# An antibody Fv against a pentapeptide repeat protein

The surface this antibody covers is a patch of loops on a pentapeptide repeat-containing protein from Alphaproteobacteria bacterium MarineAlpha9_Bin6. It mixes charged and polar side chains with a few hydrophobic ones. All structures and binding effects here are computed, not measured, and may be mistaken.

Target sequence: MGCQLDGADFRNSNLSKANFSFASLRGSDLAFASMRQTNLGVANLRGANLYYADLRRANLHKANLSGANLYGANLSSANLKDATLEGALFCKAKMPWGEDHSDCAE

Starting antibody: VH: QVQLQESGPGLVKPSETLSLTCTVSGGSMRGYDWSWVRQPPGKGLEWIGYIDYKGITLYNPSLKSRLTISVDMSKSQFSLTLSSATAADTAVYYCARRPTDTSIYGFDYWGQGTLVTVSS VL: DIVMTQSPLSLPVTPGEPASISCRSSQSYELGGGAYGLAWYLQKPGQSPQLLIYLVSNRYSGVPDRFSGSGSGTDFTLKISRVEAEDVGVYYCMQETTDSDTFGQGTRLEIK

In silico complex, binder last:
Amino acid sequence: MGCQLDGADFRNSNLSKANFSFASLRGSDLAFASMRQTNLGVANLRGANLYYADLRRANLHKANLSGANLYGANLSSANLKDATLEGALFCKAKMPWGEDHSDCAE
Amino acid sequence: QVQLQESGPGLVKPSETLSLTCTVSGGSMRGYDWSWVRQPPGKGLEWIGYIDYKGITLYNPSLKSRLTISVDMSKSQFSLTLSSATAADTAVYYCARRPTDTSIYGFDYWGQGTLVTVSS
Amino acid sequence: DIVMTQSPLSLPVTPGEPASISCRSSQSYELGGGAYGLAWYLQKPGQSPQLLIYLVSNRYSGVPDRFSGSGSGTDFTLKISRVEAEDVGVYYCMQETTDSDTFGQGTRLEIK
Repeated sequence: MGCQLDGADFRNSNLSKANFSFASLRGSDLAFASMRQTNLGVANLRGANLYYADLRRANLHKANLSGANLYGANLSSANLKDATLEGALFCKAKMPWGEDHSDCAE
Repeated sequence: QVQLQESGPGLVKPSETLSLTCTVSGGSMRGYDWSWVRQPPGKGLEWIGYIDYKGITLYNPSLKSRLTISVDMSKSQFSLTLSSATAADTAVYYCARRPTDTSIYGFDYWGQGTLVTVSS
Repeated sequence: DIVMTQSPLSLPVTPGEPASISCRSSQSYELGGGAYGLAWYLQKPGQSPQLLIYLVSNRYSGVPDRFSGSGSGTDFTLKISRVEAEDVGVYYCMQETTDSDTFGQGTRLEIK
């Protein structure tokens, strides 16, 4: 809770059920991380790399995902209420409301 | 044509462990949450928990301290144990699946259910 | 934590008439974009439950179009435009959240 983790390398990590509420994770690399049920409420994920991350049922309430790479990420059942998503890349992402094909080349 | 079949003892003594297995046939276990739901006789449905193929679980908080769900990918099975059984655990137990790779937010396939009675 | 409350608990209906079942949650669990993990199930006598509706209003494959779902916030409704004899059974709503799947207590639909 409230940790400073900017730029951290969490690629392929198992972070499921971890509590990162209020954490700073700007520019962190979370590609292919297992993040099911992870608490990221009010976390700062600006510019984070979430390429193919598994975020099913994650809490992202009020999280800042501006500019994040969510290509192929699975956000099924995730809580994105009041999250900031401006400039995030969603190609092939599974959003809580359905698959998003925006920002896909081709 | 996915099929789910519950199996295990129908009678469990108080204080002993309730154990059930669900065998999945006709499809892959990947891309789903594999779930247990129970229904006491004459009562409503109660979700127990689930497991995915990687072994990641979510448990109903009211049962969490007694509950273990496990998966065996080589046998296409997932299992439930509930320790320290009481009469309140008497129910029909269902296994069910929930897709995680689609927009379907629900249990789309269910087993037929098996009654487990906790009685001396 | 979440409580799902259905009303009515018993619903006698004349065949051919509409039916409406309410489901209310103790708090709102919006997923964002106005979406809710809210599903409806029917359990016919002697059978396992079957999925009717997911994400509030989406009919599952093979479900007749006389079934429809609606709602937002804490208030959700299942409607059957014209009840048929095969619709008898117990209807459950279920809310999926980040921490749980929670069923309502059920509504028994029966032919009067």

Positions are numbered sequentially along each chain, not by an antibody convention. Each design is compared with the parent, the best design up to that point.

## CDR-H2 and CDR-L3 near the target's arginines

Q: Design 1 makes heavy-chain D to Q at position 52 and R to L at position 98. The starting antibody has no reliable pose, so their contacts are unknown. What happens?

A: It ranks lower. It also fails to settle on the target, leaving no contacts to explain why.

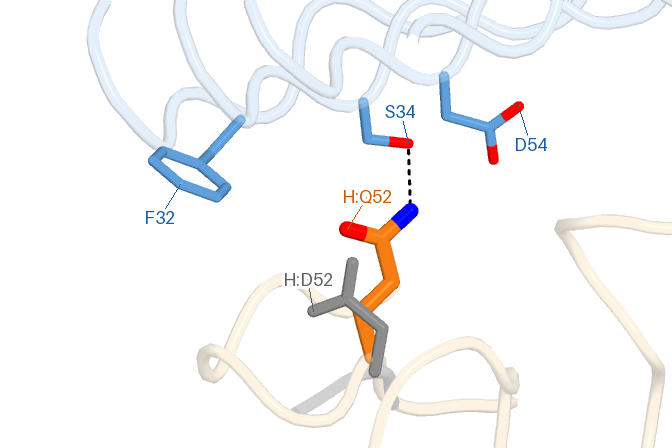
Heavy-chain D to Q at position 52, with the old binder overlaid on the new pose: old side chain gray, new one orange, and target F32, S34 and D54 blue. Throughout, dashed lines are the polar contacts of just the one model drawn; the text counts only contacts that most of the models share.

Q: Design 2 makes heavy-chain I to D at position 56 and light-chain E to Q at position 96, again with no known contacts. How does it compare?

A: It is predicted to bind more tightly and becomes the parent. Heavy-chain D56 rests against target R36, while light-chain Q96 meets target R57 and S77, hydrogen-bonding to the serine. An acid near arginine plausibly helps, but neither substitution is tested alone.

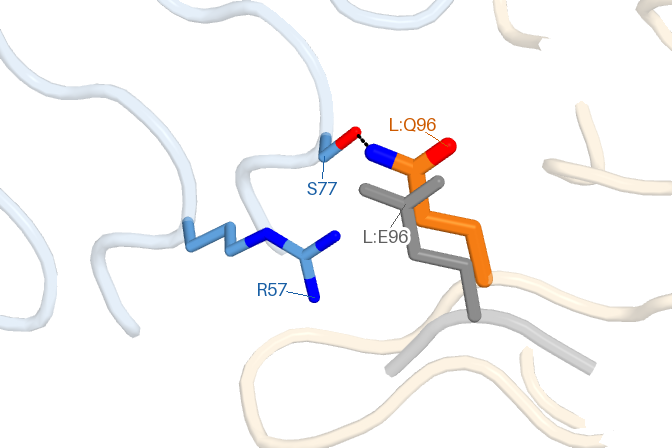
Light-chain E to Q at position 96, with target R57 and S77.

Q: Design 3 makes heavy-chain L to W at position 58 and D to S at position 101, plus light-chain S to E at position 100. The leucine lies against target Q37 and R57, the aspartate grazes K94, and the serine's backbone hydrogen-bonds to R57. What follows?

A: Predicted binding is much weaker, and the pose becomes uncertain. Tryptophan may crowd the site, though any of the substitutions could be responsible.

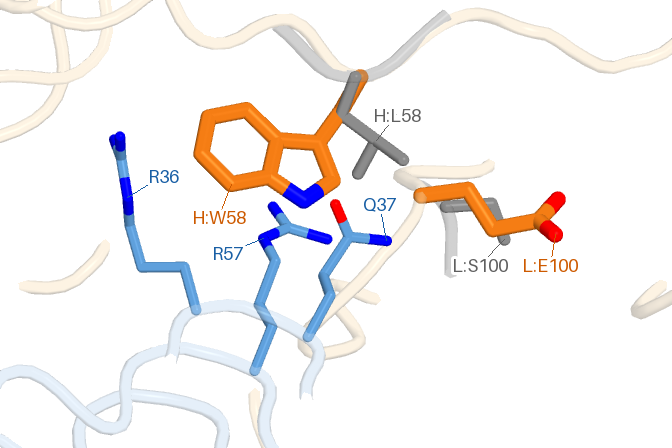
Heavy-chain L to W at position 58 and light-chain S to E at position 100, overlaid on the parent's pose near target R36, Q37 and R57.

Q: Design 4 makes heavy-chain L to M at position 58, with light-chain G to R at position 33 and T to I at position 98. The leucine contacts target Q37 and R57, and the glycine brushes W97. The threonine contacts target R57 and N79, and its backbone hydrogen-bonds to Q37. How does it fare?

A: It ranks higher and becomes the parent. Heavy-chain M58 keeps the leucine's contacts. Light-chain R33 lies against target W97 and forms a salt bridge with target D100, while light-chain I98 adds packing on target N59 and A78. The larger light-chain residues probably cover more surface.

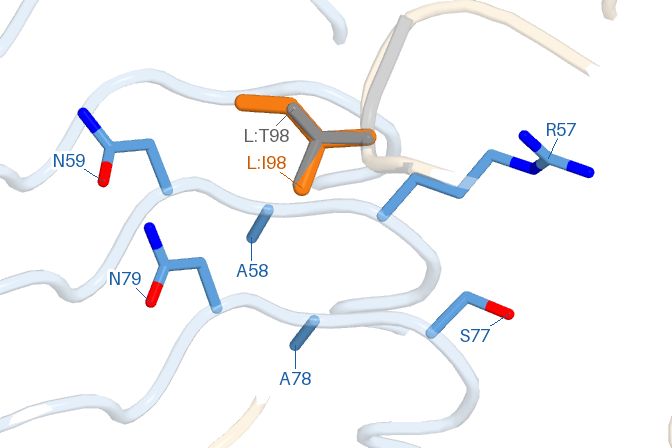
Light-chain T to I at position 98, with target R57, N59, A78 and N79.

## CDR-H1, CDR-H3 and CDR-L1 across the loops

Q: Design 5 makes heavy-chain D to Y at position 33 and Y to L at position 105, plus light-chain L to F at position 31. The aspartate forms salt bridges with target R36 and R56. The tyrosine contacts target S76, S77 and P96 and hydrogen-bonds to the M95 and P96 backbone. The leucine contacts target S77 and P96 and pairs backbones with L80. What is the effect?

A: The model finds it far less likely to bind and cannot place it reliably. Losing an acid beside arginines is one plausible cause.

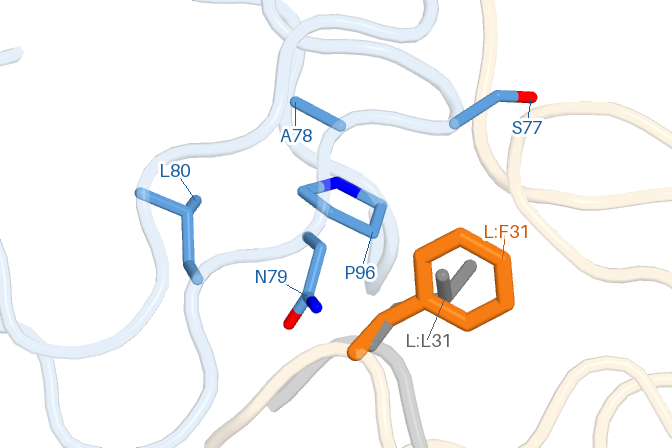
Light-chain L to F at position 31, with target S77, L80 and P96.

Q: Design 6 makes heavy-chain R to A at position 98 and T to N at position 100, plus light-chain D to W at position 101. The arginine sits near the like-charged target R57, with which the aspartate forms a salt bridge. The threonine contacts target R56 and hydrogen-bonds to it and, by its backbone, to N74. What results?

A: These substitutions are predicted to weaken binding greatly. Heavy-chain A98 has no lasting contact, and N100 loses the hydrogen bond to target R56. Light-chain W101 touches target R57 but cannot offset its charge, and light-chain R33 loses its salt bridge. The lost charge pairs may outweigh any relief from repulsion.

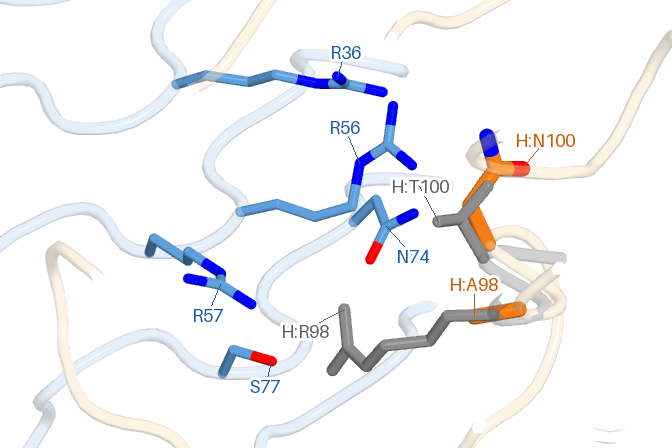
Heavy-chain T to N at position 100 and R to A at position 98, with target R56, R57 and N74.

Q: Design 7 makes light-chain G to Y at position 32 and L to H at position 55. The glycine skims target L80, K81 and W97, and the leucine skims P96. Where does it rank?

A: It ranks much lower, with no dependable pose. There may be no room for a ring in the glycine's place.

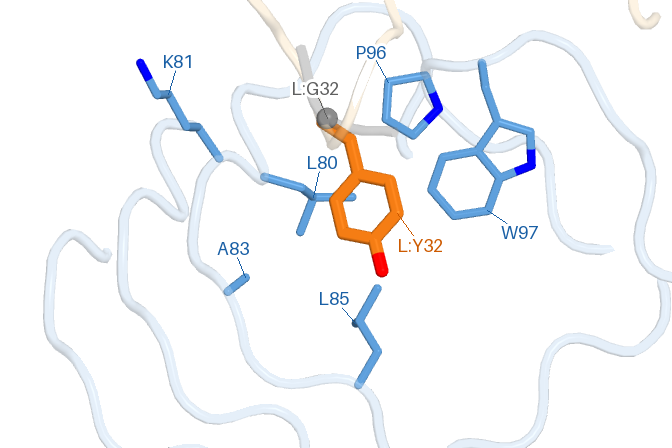
Light-chain G to Y at position 32, with target L80, K81 and W97.

Q: Design 8 makes heavy-chain D to G at position 33 and T to V at position 100. The aspartate pairs with target R36 and R56, and the threonine hydrogen-bonds to R56 and N74. How does binding respond?

A: It is predicted to weaken. Heavy-chain G33 makes no lasting contact, and V100 keeps its packing and backbone bond but no longer hydrogen-bonds to target R56. Heavy-chain D56 gains a salt bridge with target R36, apparently too little to compensate.

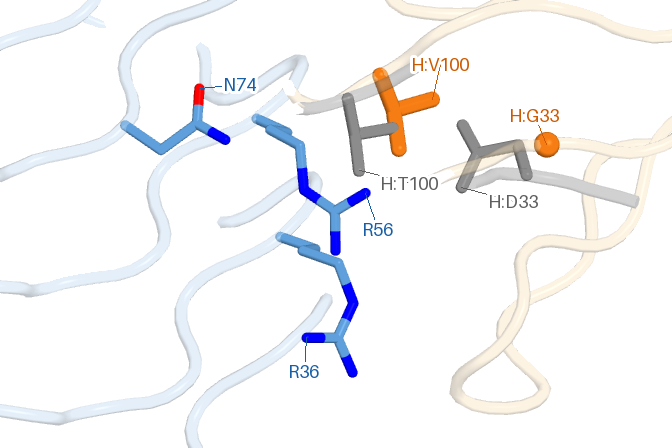
Heavy-chain T to V at position 100 and D to G at position 33, with target R36, R56 and N74.

Q: Design 9 makes heavy-chain Y to F at position 105 and light-chain Q to E at position 96. The tyrosine hydrogen-bonds to the backbone of target M95 and P96, and the glutamine to S77. What happens?

A: It ranks about level, so the parent stays. Heavy-chain F105 loses the hydrogen bonds but still contacts target S76 and P96, and light-chain E96 still bonds to target S77. The hydroxyl seems dispensable, and either Q or E appears to serve.

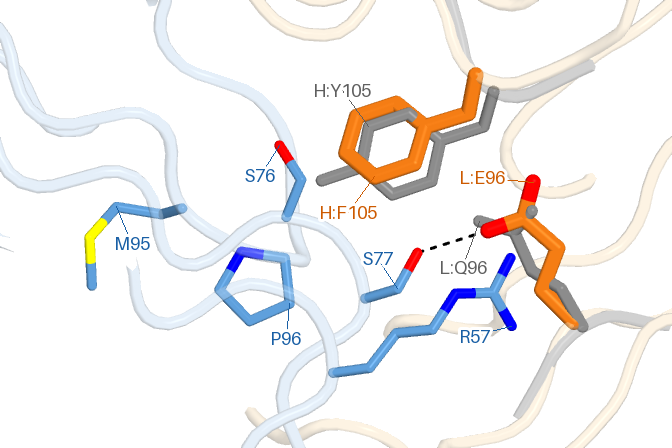
Heavy-chain Y to F at position 105 and light-chain Q to E at position 96, with target S76, S77 and P96.

Q: Design 10 makes light-chain E to Y at position 30, L to Y at position 31 and S to Q at position 100. These residues respectively form a salt bridge with target K81, contact S77, L80 and P96, and make a backbone hydrogen bond to R57. How does it compare?

A: It is predicted to bind far more weakly, and its placement is unclear. As in design 5, an aromatic ring may fit poorly at light-chain position 31, but other substitutions cloud both cases.

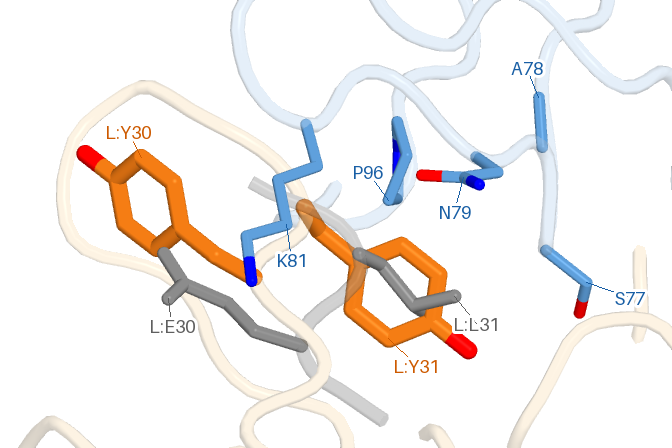
Light-chain L to Y at position 31 and E to Y at position 30, with target S77, K81 and P96.

## Around target Q37, K94 and W97

Q: Design 11 makes heavy-chain M to G at position 58 and R to E at position 98, plus light-chain I to W at position 98. The methionine contacts target Q37 and R57, and the arginine lies near R57. The isoleucine spans target R57, N59, A78 and N79, with a backbone bond to Q37. What follows?

A: Predicted binding is essentially unchanged, and the parent stays. Heavy-chain G58 only brushes target Q37, E98 finds no stable partner, and light-chain W98 keeps just target R57 and N79. New backbone hydrogen bonds from CDR-H3 to target K94 may offset the losses.

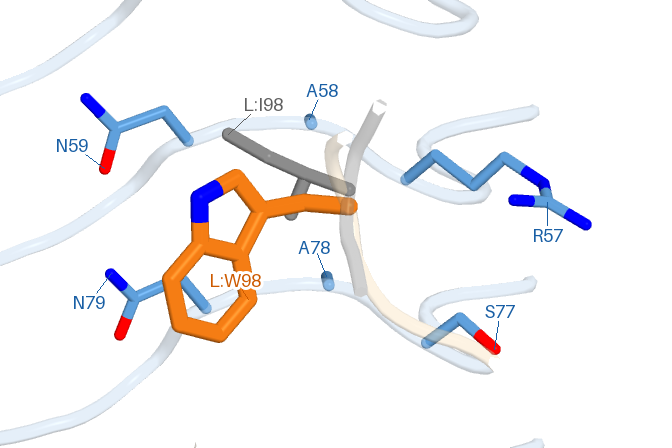
Light-chain I to W at position 98, with target R57, N59, A78 and N79.

Q: Design 12 makes light-chain Y to N at position 29 and R to I at position 33. The tyrosine grazes target N79, while the arginine lies on target W97 and pairs with D100. How does it fare?

A: By the model, it is much less likely to bind. Light-chain N29 has no lasting contact, and I33 reaches target W97 without the salt bridge. Arginine's flat, charged tip may suit tryptophan better than a branched hydrocarbon does.

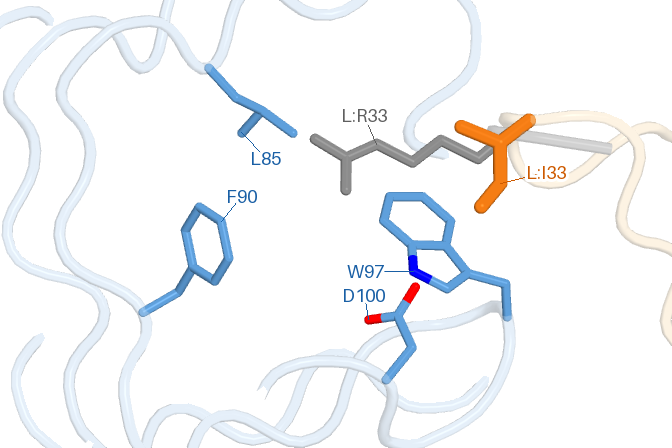
Light-chain R to I at position 33, with target W97 and D100.

Q: Design 13 makes heavy-chain T to Y at position 102 and light-chain D to N at position 99. The old residues lightly touch target K94 and Q37, respectively. What results?

A: It ranks lower. Heavy-chain Y102 packs against target K94 and light-chain N99 still grazes target Q37, but light-chain R33 loses its salt bridge and I98 leaves target A78. A small shift in fit may be responsible.

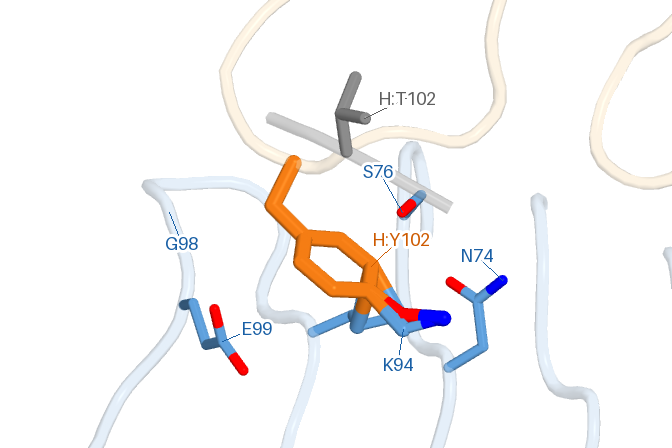
Heavy-chain T to Y at position 102, with target N74, S76 and K94.

Q: Design 14 makes heavy-chain D to Q at position 52 and light-chain R to L at position 33. The aspartate pairs with target R36 and R56, though near the like-charged D54. The arginine engages target W97 and D100. What is the effect?

A: The pair is predicted to weaken binding sharply, and no reliable pose remains. Both substitutions remove salt-bridging charges, so either could be the cause.

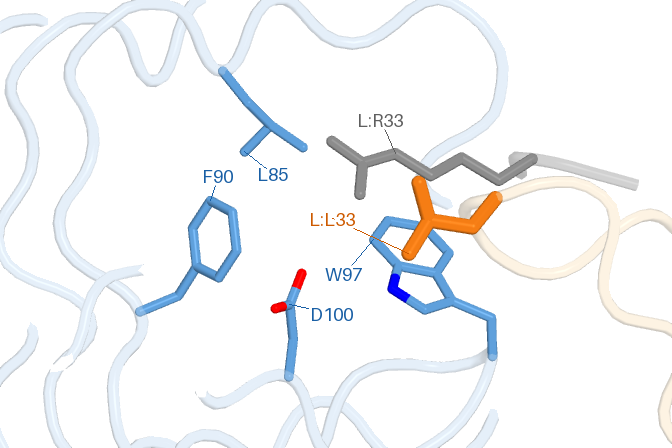
Light-chain R to L at position 33, overlaid on the parent's pose near target W97 and D100.

## The heavy chain beside target R36 and R57

Q: Design 15 makes heavy-chain R to E at position 98 and I to G at position 104. The arginine is close to target R57, and the isoleucine has no lasting contact. Where does it rank?

A: It ranks far higher and becomes the parent. Heavy-chain E98 forms salt bridges with target R56 and R57, and the G104 backbone hydrogen-bonds to target S77. The same glutamate found no partner in design 11, so glycine may let the loop settle where the acid can reach. Neither substitution is isolated.

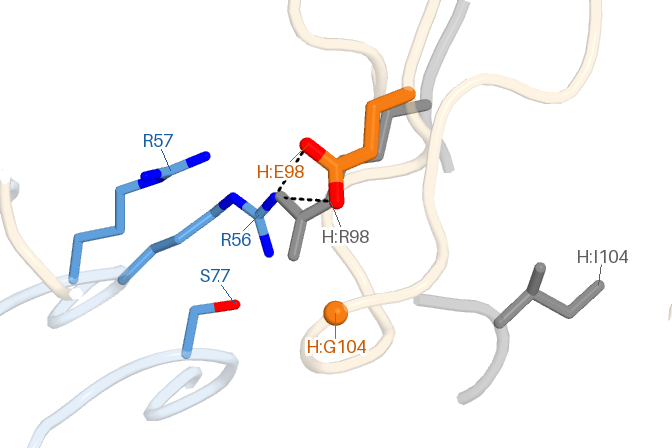
Heavy-chain R to E at position 98 and I to G at position 104, with target R56, R57 and S77.

Q: Design 16 makes heavy-chain D to I at position 56 and light-chain R to G at position 33. In this parent, the aspartate skims target S16, S34 and R36, and the arginine lies on W97 without its salt bridge. What happens?

A: It is predicted to bind much more weakly. Heavy-chain I56 contacts target R36, but light-chain G33 hardly reaches target W97, and heavy-chain K54 loses its bonds to target S34 and D54. Both the uncovered tryptophan and the missing acid may contribute.

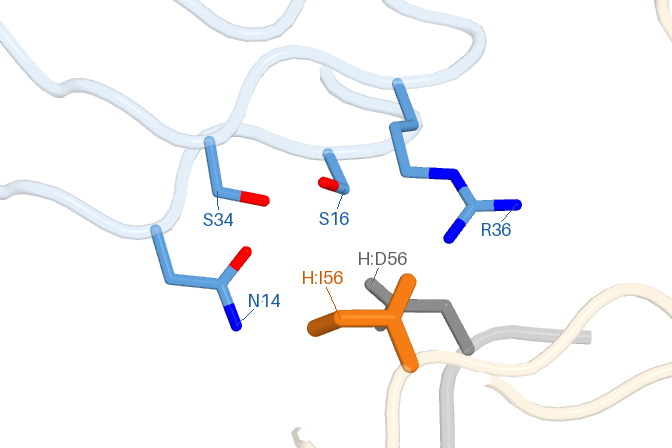
Heavy-chain D to I at position 56, with target S16, S34 and R36.

## What this target wants from a binder

Design 15 is the best overall, with a confidently modelled interface and much tighter predicted binding than the starting antibody.

Its sequence: VH: QVQLQESGPGLVKPSETLSLTCTVSGGSMRGYDWSWVRQPPGKGLEWIGYIDYKGDTMYNPSLKSRLTISVDMSKSQFSLTLSSATAADTAVYYCAREPTDTSGYGFDYWGQGTLVTVSS VL: DIVMTQSPLSLPVTPGEPASISCRSSQSYELGRGAYGLAWYLQKPGQSPQLLIYLVSNRYSGVPDRFSGSGSGTDFTLKISRVEAEDVGVYYCMQQTIDSDTFGQGTRLEIK

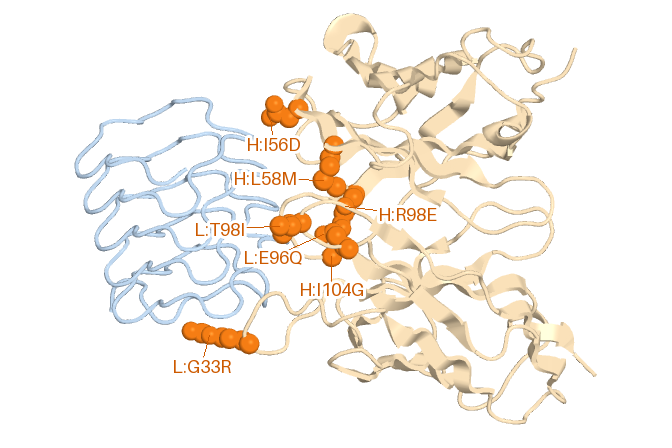
The whole final complex, with the target pale blue, the binder pale orange and side chains that differ from the start as orange spheres.

The predictions favor acids facing target R36, R56 and R57: heavy-chain D33, D52 and E98, and light-chain D101, with heavy-chain D56 nearby. They favor glycine at heavy-chain position 104 alongside E98, and Q or E at light-chain position 96 for bonding to target S77.

Elsewhere they favor light-chain R33 against target W97, E30 beside target K81, and L31 against target S77 and P96. Heavy-chain M58 and light-chain I98 add packing around target R57, but appear more tolerant of change.

The predictions argue against removing those acids, replacing light-chain R33, or putting aromatic rings at light-chain positions 31 and 32. Because every design combines substitutions, each single-position preference remains an inference.